# Mutations at the interface between a nanobody and a DUF3024 protein

The target was a DUF3024 domain-containing protein from Burkholderiales: MQAAAPDRHDAPARSRVVELDGARIRRALRERRRYRYVQPRVRRLGLGWLVSSPNCSRNIDPLGGEIPVAWLVPASHGCWLLHAHDHAQGCWVLKAAGVTLAQALQQVCEDPRREFWP

The starting binder was a 121-residue nanobody (VHH): EVQLVESGGGLVQPGGSLRLSCAASGFTFSSGSYIGWVRRAPGKGEELVAYIFPRYGGTDYADSVKGRFTISADISKNTAYLQMNSLRVEDTAVYYCAKVEVRGFSWSYHWGQGTLVTVSS

Here is the predicted structure of the unmutated complex.
Amino acid sequence: MQAAAPDRHDAPARSRVVELDGARIRRALRERRRYRYVQPRVRRLGLGWLVSSPNCSRNIDPLGGEIPVAWLVPASHGCWLLHAHDHAQGCWVLKAAGVTLAQALQQVCEDPRREFWP
Amino acid sequence: EVQLVESGGGLVQPGGSLRLSCAASGFTFSSGSYIGWVRRAPGKGEELVAYIFPRYGGTDYADSVKGRFTISADISKNTAYLQMNSLRVEDTAVYYCAKVEVRGFSWSYHWGQGTLVTVSS
Repeated sequence: MQAAAPDRHDAPARSRVVELDGARIRRALRERRRYRYVQPRVRRLGLGWLVSSPNCSRNIDPLGGEIPVAWLVPASHGCWLLHAHDHAQGCWVLKAAGVTLAQALQQVCEDPRREFWP
Repeated sequence: EVQLVESGGGLVQPGGSLRLSCAASGFTFSSGSYIGWVRRAPGKGEELVAYIFPRYGGTDYADSVKGRFTISADISKNTAYLQMNSLRVEDTAVYYCAKVEVRGFSWSYHWGQGTLVTVSS
């Protein structure tokens, strides 16, 4: 399994909008429906933002370690791509495109089908 | 096997233009991949100058090239382009096309061989 460290290649380092997006994501996750007793992490991954969380129920990680939850990628025209992690296949699956960051975060937080917070 | 083949580099005078191409094989742009252009000047580190999410149209640029460089993609030809206008001596570098692949907690690049751009009087 490849190491989980992000590469040193950042989006343009001087964008204040990028810093604000991270804060918006962290703030929105406080309103998630499930697993409010854990502290999810939000950090850069590739050209977007990775949300990860301890898997305290151990249904994905038998040791209760960090699992990838959501990957949020900015696109053109103020729109975003939202991915959920397919833990069985080890890949990111696109769940929404053409949505605002707020709309993407609402899906992550409500998660009616438990695609983000299994 | 993922392959990226850059072309279009060369020698140009300041103020000139070049168009770089990146022909991709072993994957398609319709799969949601992002493609970027990274340059490495002699004795300097890597700089991501532009990237595109071809299927969904997102682009961004480094401040050093904004307004002068334009990234684009032709999904039907599986090819990305970098239009470089108003070239300056400091744009001299080897330019690499890169595919970004993200799995789980990590990401990796697949790099082409690079194409040399020299901007000189």

Residues are numbered sequentially along each chain, not by an antibody scheme. All structures and binding effects were computed, not measured, and may be mistaken.

The site was largely hydrophobic. Binder Y34 in CDR1 lay against target W71 and V73, while CDR2 met target L47, L81, L94 and A97. CDR3 covered target L45, W71 and W92, a patch around L50 and P68, and part of the N-terminal segment.

## CDR3 and the surface around target W71 and L50

The first mutant combined F53V, T59L, V102L and W107F, and predicted binding rose relative to the starting design. In CDR3, F107 left target P6, D7 and H9, kept L45 and gained G46 and W71, while L102 retained the valine's partners. In CDR2, V53 still met target L81, and position 59 remained without a stable contact.

The pose shifted, and binder R103 lost its hydrogen bond to target Q89. A closer hydrophobic fit near target W71 may have helped, but no single mutation could be credited. All four were carried forward.

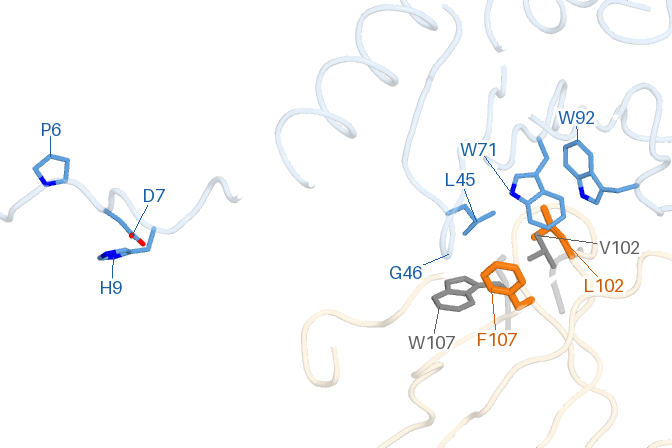
W107F and V102L are shown near target L45, W71 and W92, with old side chains gray, new ones orange and target residues blue. Throughout, dashed lines are the polar contacts of just the one model drawn; the text follows the consensus of the predictions, so the two can differ.

The F105E mutant showed greatly reduced predicted binding. The phenylalanine had rested against target L50, S52, E66, I67 and P68. Glutamate kept only L50 and formed a salt bridge with target R43, while binder Y34 lost target V73. The charge pair apparently could not replace the ring's broad packing.

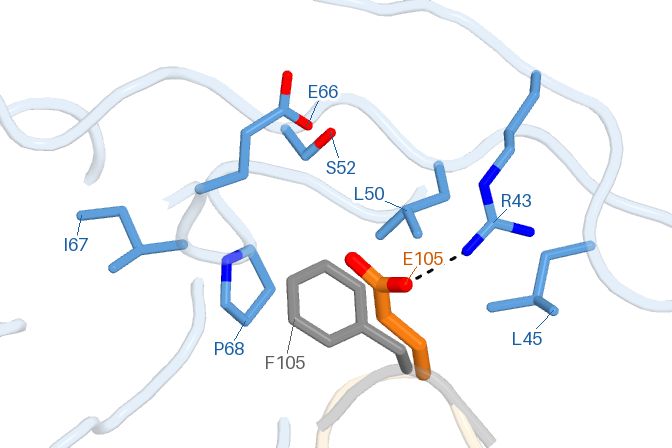
F105E is shown with target R43, L50, I67 and P68.

Benchmarked against the best design so far, the G58A, L59T, L102F and F105D mutant ranked far lower for predicted binding. It could not be placed reliably on the target, so its contacts were unknown. Another acidic residue at binder position 105 was a plausible cause, though not an isolated one.

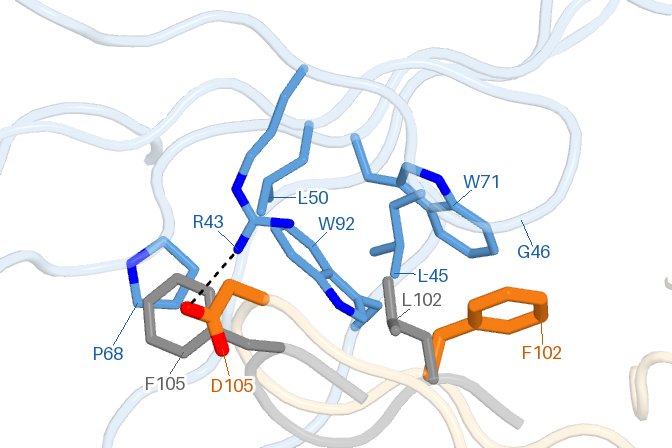
F105D and L102F are shown with target L50, P68, W71 and W92.

Bearing R103Y, the binder was predicted to bind less strongly. This CDR3 arginine had only grazed target Q89, G90 and W92, whereas tyrosine settled against target C91. These contacts did not explain the decline.

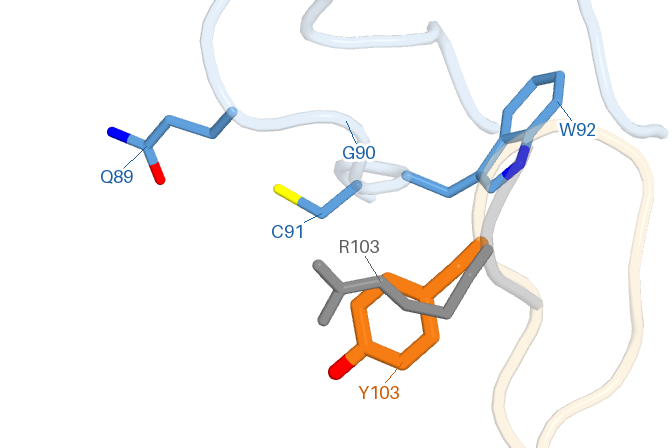
R103Y is shown beside target Q89, G90, C91 and W92.

## CDR2, its neighbouring loops and the target strands

Versus the best design so far, Y56V was predicted to be much the stronger binder. The CDR2 tyrosine had touched target L81, L94 and A97, and valine kept the latter two. Elsewhere, binder Y34 gained target L47, framework E46 reached target P6, and binder L59 formed a backbone-to-backbone hydrogen bond with target S76. The compact hydrophobic side chain may have let CDR2 seat more closely. Y56V was retained.

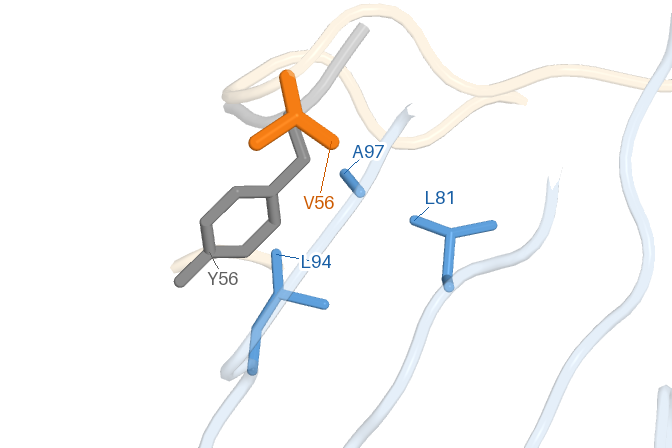
Y56V is shown with target L81, L94 and A97, with the old binder laid onto the new pose.

With Y34F, L102F, F105Y and F107N on the binder, predicted binding fell sharply, and no dependable pose emerged. Y34F removed the hydroxyl suited to that residue's hydrogen bond with target H83, and F107N put a small polar group where a ring had covered target L45, G46, L47 and W71. The individual effects could not be separated.

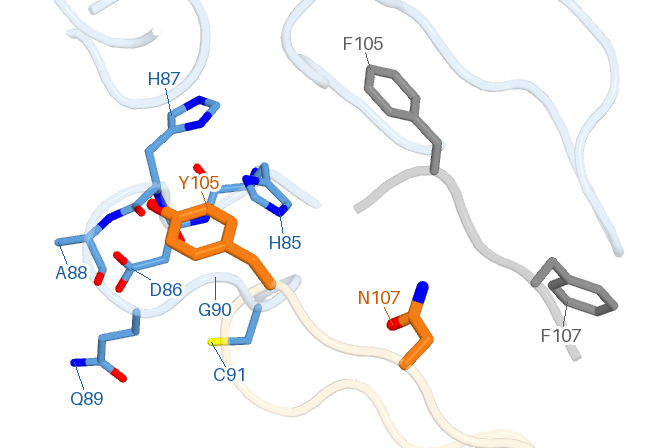
F105Y and F107N are shown with target H85 through C91, with the mutant laid onto the earlier design's pose.

The Y51F mutant showed much weaker modelled binding. In CDR2, phenylalanine preserved the contacts with target L47 and V73 but lost the tyrosine's hydrogen bond to the target P74 backbone. The pose moved, and binder Y109 lost target A5. Since only a hydroxyl was removed, that bond probably helped to position the binder.

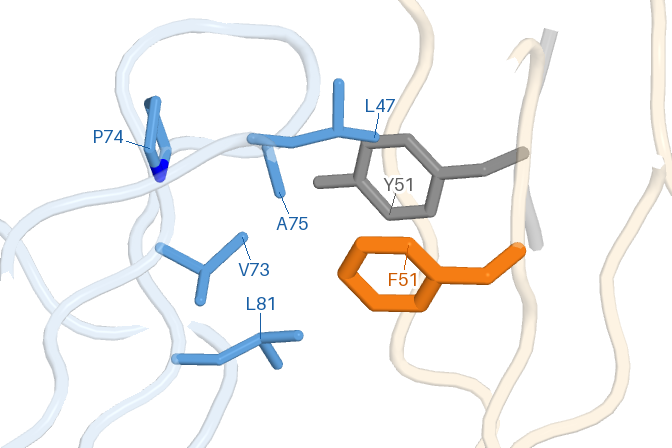
Y51F is shown with target L47, V73 and P74.

Compared with the best design so far, the Y34W, Y51H, F105Y and Y109F mutant ranked far lower for computed binding, and its placement was uncertain. Every replacement was aromatic, but the binder lost the tyrosines that had hydrogen-bonded to target H83 and P74. Keeping rings at these positions was apparently not enough.

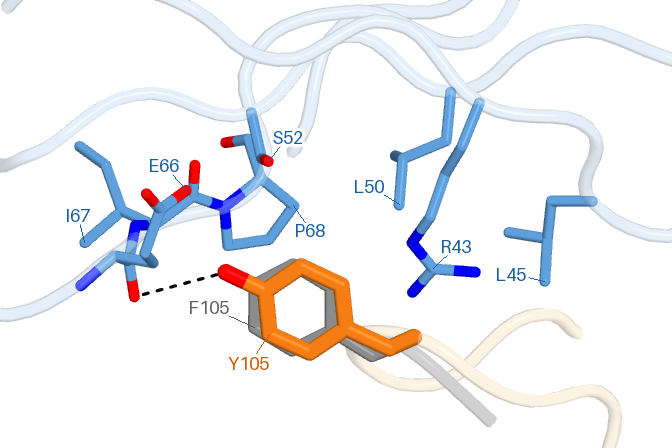
F105Y is shown with target L50, S52, E66, I67 and P68.

Bearing G58A, the binder was expected to bind more strongly. The CDR2 glycine had made no consistent contact, whereas alanine's methyl group reached target L81. The pose shifted, and binder Y109 left target A5 and P6. Alanine may have filled a small hydrophobic gap or steadied the loop, and it was carried forward.

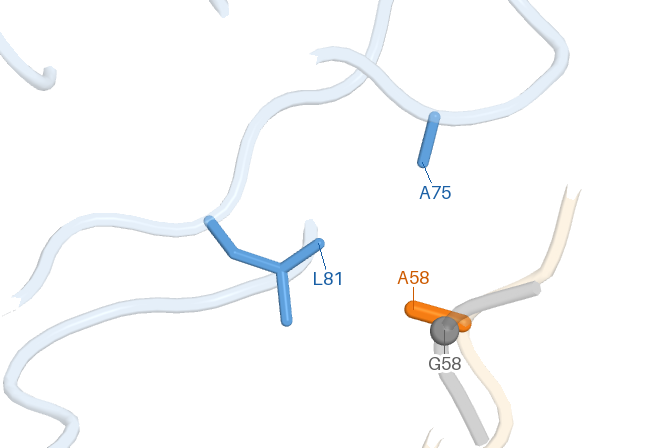
G58A is shown beside target A75 and L81.

## The binder loops around target L45 and the N-terminal segment

Against the best design so far, now including A58, F107Q was predicted to be the weaker binder. Glutamine kept target L45, G46 and W71 but exchanged L47 for A11. Binder F105 gained a backbone hydrogen bond to target R43, yet binder R103 lost its bonds to target Q89 and G90, and binder H110 lost target Q2. A polar amide probably suited this nonpolar surface less well than a phenyl ring.

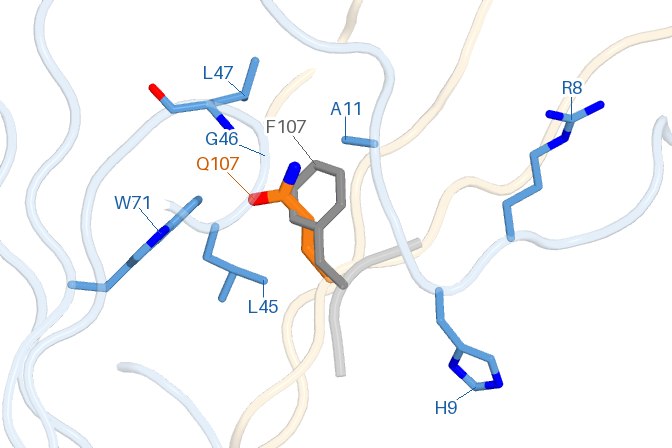
F107Q is shown with target A11, L45, G46, L47 and W71.

V56Y, A58G, L102V and F107W together sent predicted binding far down. Each restored a starting residue. In a shifted pose, Y56 lost target A97, G58 lost target L81, and W107 held only target G46, while V102 kept the leucine's partners. Binder L59 also lost a hydrogen bond to target S76. The decline was consistent with undoing the separate gains at positions 56 and 58.

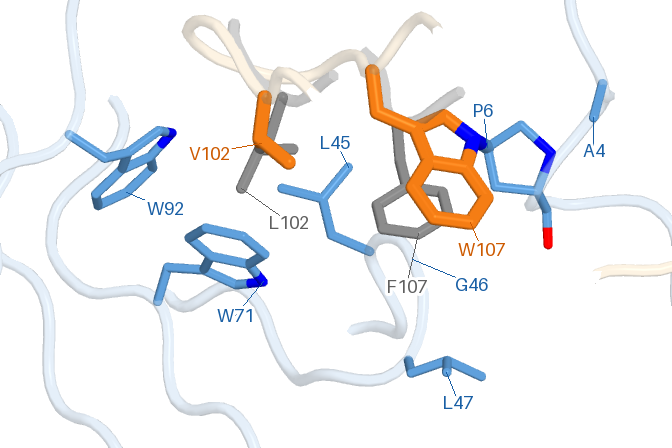
F107W and L102V are shown with target L45, G46, L47, W71 and W92.

The Y51G, R55H, L59F and G104F mutant showed severely reduced predicted binding and gave no trustworthy pose. Y51G removed the side chain that had bonded to target P74. G104F added bulk where the CDR3 backbone had bonded to target H85 and W92, which could have obstructed that close approach. Neither explanation was tested alone.

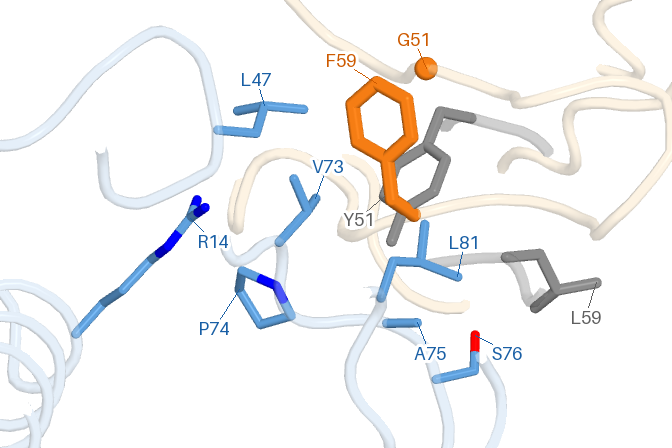
L59F and Y51G are shown with target L47, P74 and S76.

Set against the best design so far, the F29S, R55N, V56Y and Y109E mutant ranked far lower for predicted binding. Binder Y109 had lain against target A11 and P12 and hydrogen-bonded to the P12 backbone. E109 made no lasting contact, nor did S29 or N55, and Y56 kept only target L94.

As the pose changed, binder S31 gained hydrogen bonds to the backbones of target W92 and L94, but binder R103, F107 and H110 lost contacts with target G90, L47 and Q2, respectively. Because tyrosine at 56 was already disfavored, the cost of Y109E remained unclear.

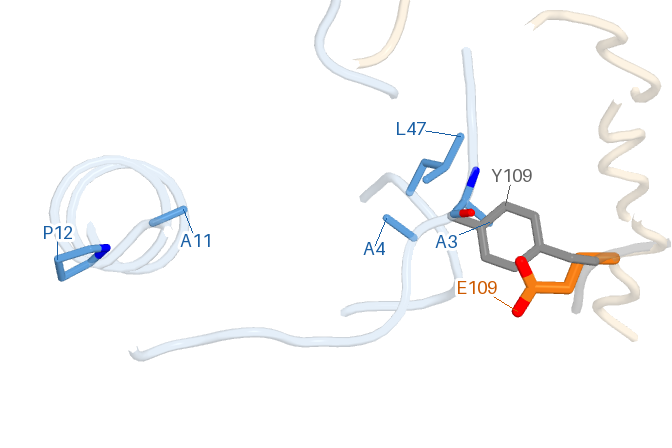
Y109E is shown with target A3, A4, A11 and P12.

Carrying R55N, A58I, E101D and F105P, the binder was predicted to bind far less strongly. No reliable pose was available to explain this. Proline removed the ring from the target L50 patch and could have distorted CDR3, while isoleucine may have been too large beside target L81.

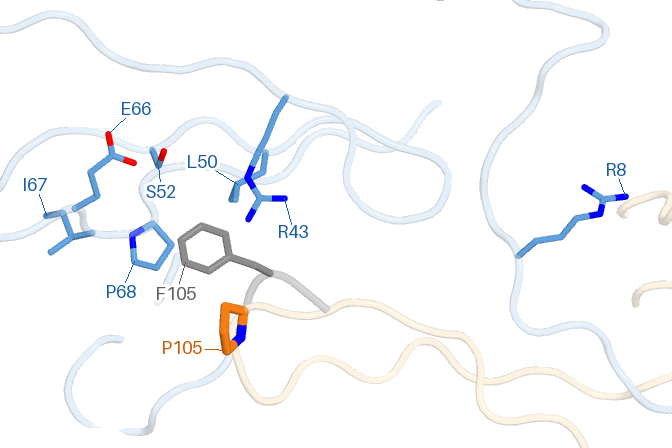
F105P is shown with target L50, S52, E66, I67 and P68.

Versus the best design so far, S108H was probably the weaker binder, according to the prediction. The CDR3 serine had hydrogen-bonded to target Q2, whereas histidine found no stable partner. Binder R103 also lost its bonds to target Q89 and G90, suggesting that the larger side chain disturbed the loop.

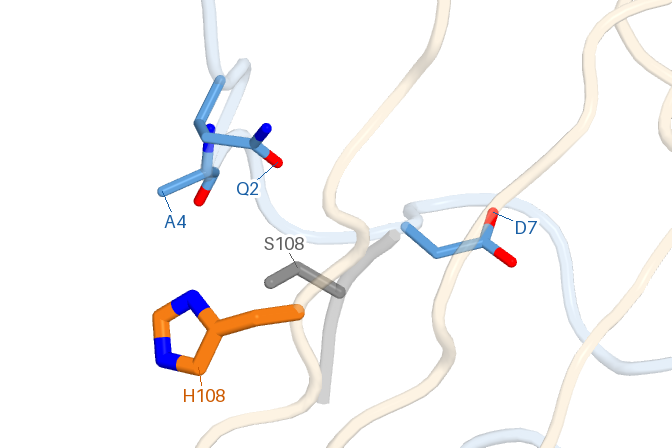
S108H is shown with target Q2, A4 and D7.

L102V on the binder left predicted binding about level. The shorter valine kept target W71 and W92 but lost L45 as the pose shifted. Either aliphatic side chain seemed adequate against the tryptophans, and leucine was kept.

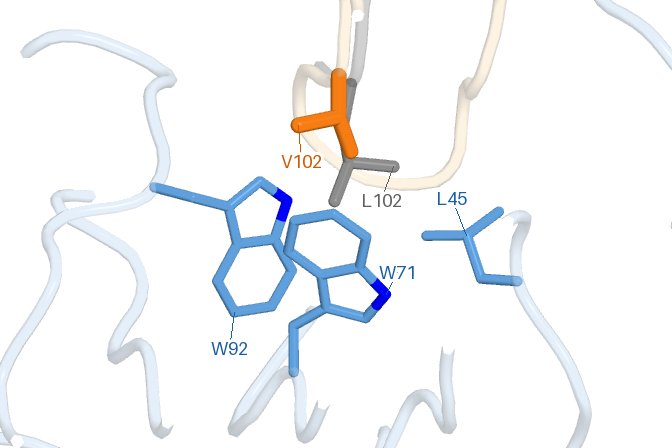
L102V is shown with target L45, W71 and W92.

## The interface as a whole

The best design overall carried F53V, Y56V, G58A, T59L, V102L and W107F. It ranked far above the start for predicted binding, and its interface was modelled with confidence.

Its sequence was: EVQLVESGGGLVQPGGSLRLSCAASGFTFSSGSYIGWVRRAPGKGEELVAYIVPRVGALDYADSVKGRFTISADISKNTAYLQMNSLRVEDTAVYYCAKVELRGFSFSYHWGQGTLVTVSS

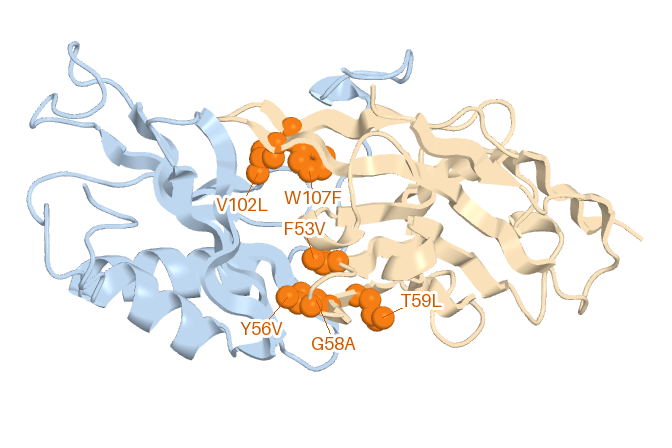
The whole complex is shown with the target pale blue, the binder pale orange and side chains that differ from the start as orange spheres.

The predictions favored hydrophobic packing from CDR3: phenylalanine at 105 on the target L50 patch, phenylalanine at 107 near target L45 and W71, and leucine or valine at 102. In CDR2, they favored compact valine at 56 and alanine at 58, facing target L94 and L81, respectively. Hydrogen bonding appeared to matter too, most clearly for binder Y51, with support for S108 and R103. Binder Y34, G104 and Y109 also made hydrogen bonds, but were changed only in combinations.

The predictions argued against an acidic residue at binder position 105, a polar amide at 107, loss of the Y51 hydroxyl, and the aromatic side chains tried at 56, 103 and 108.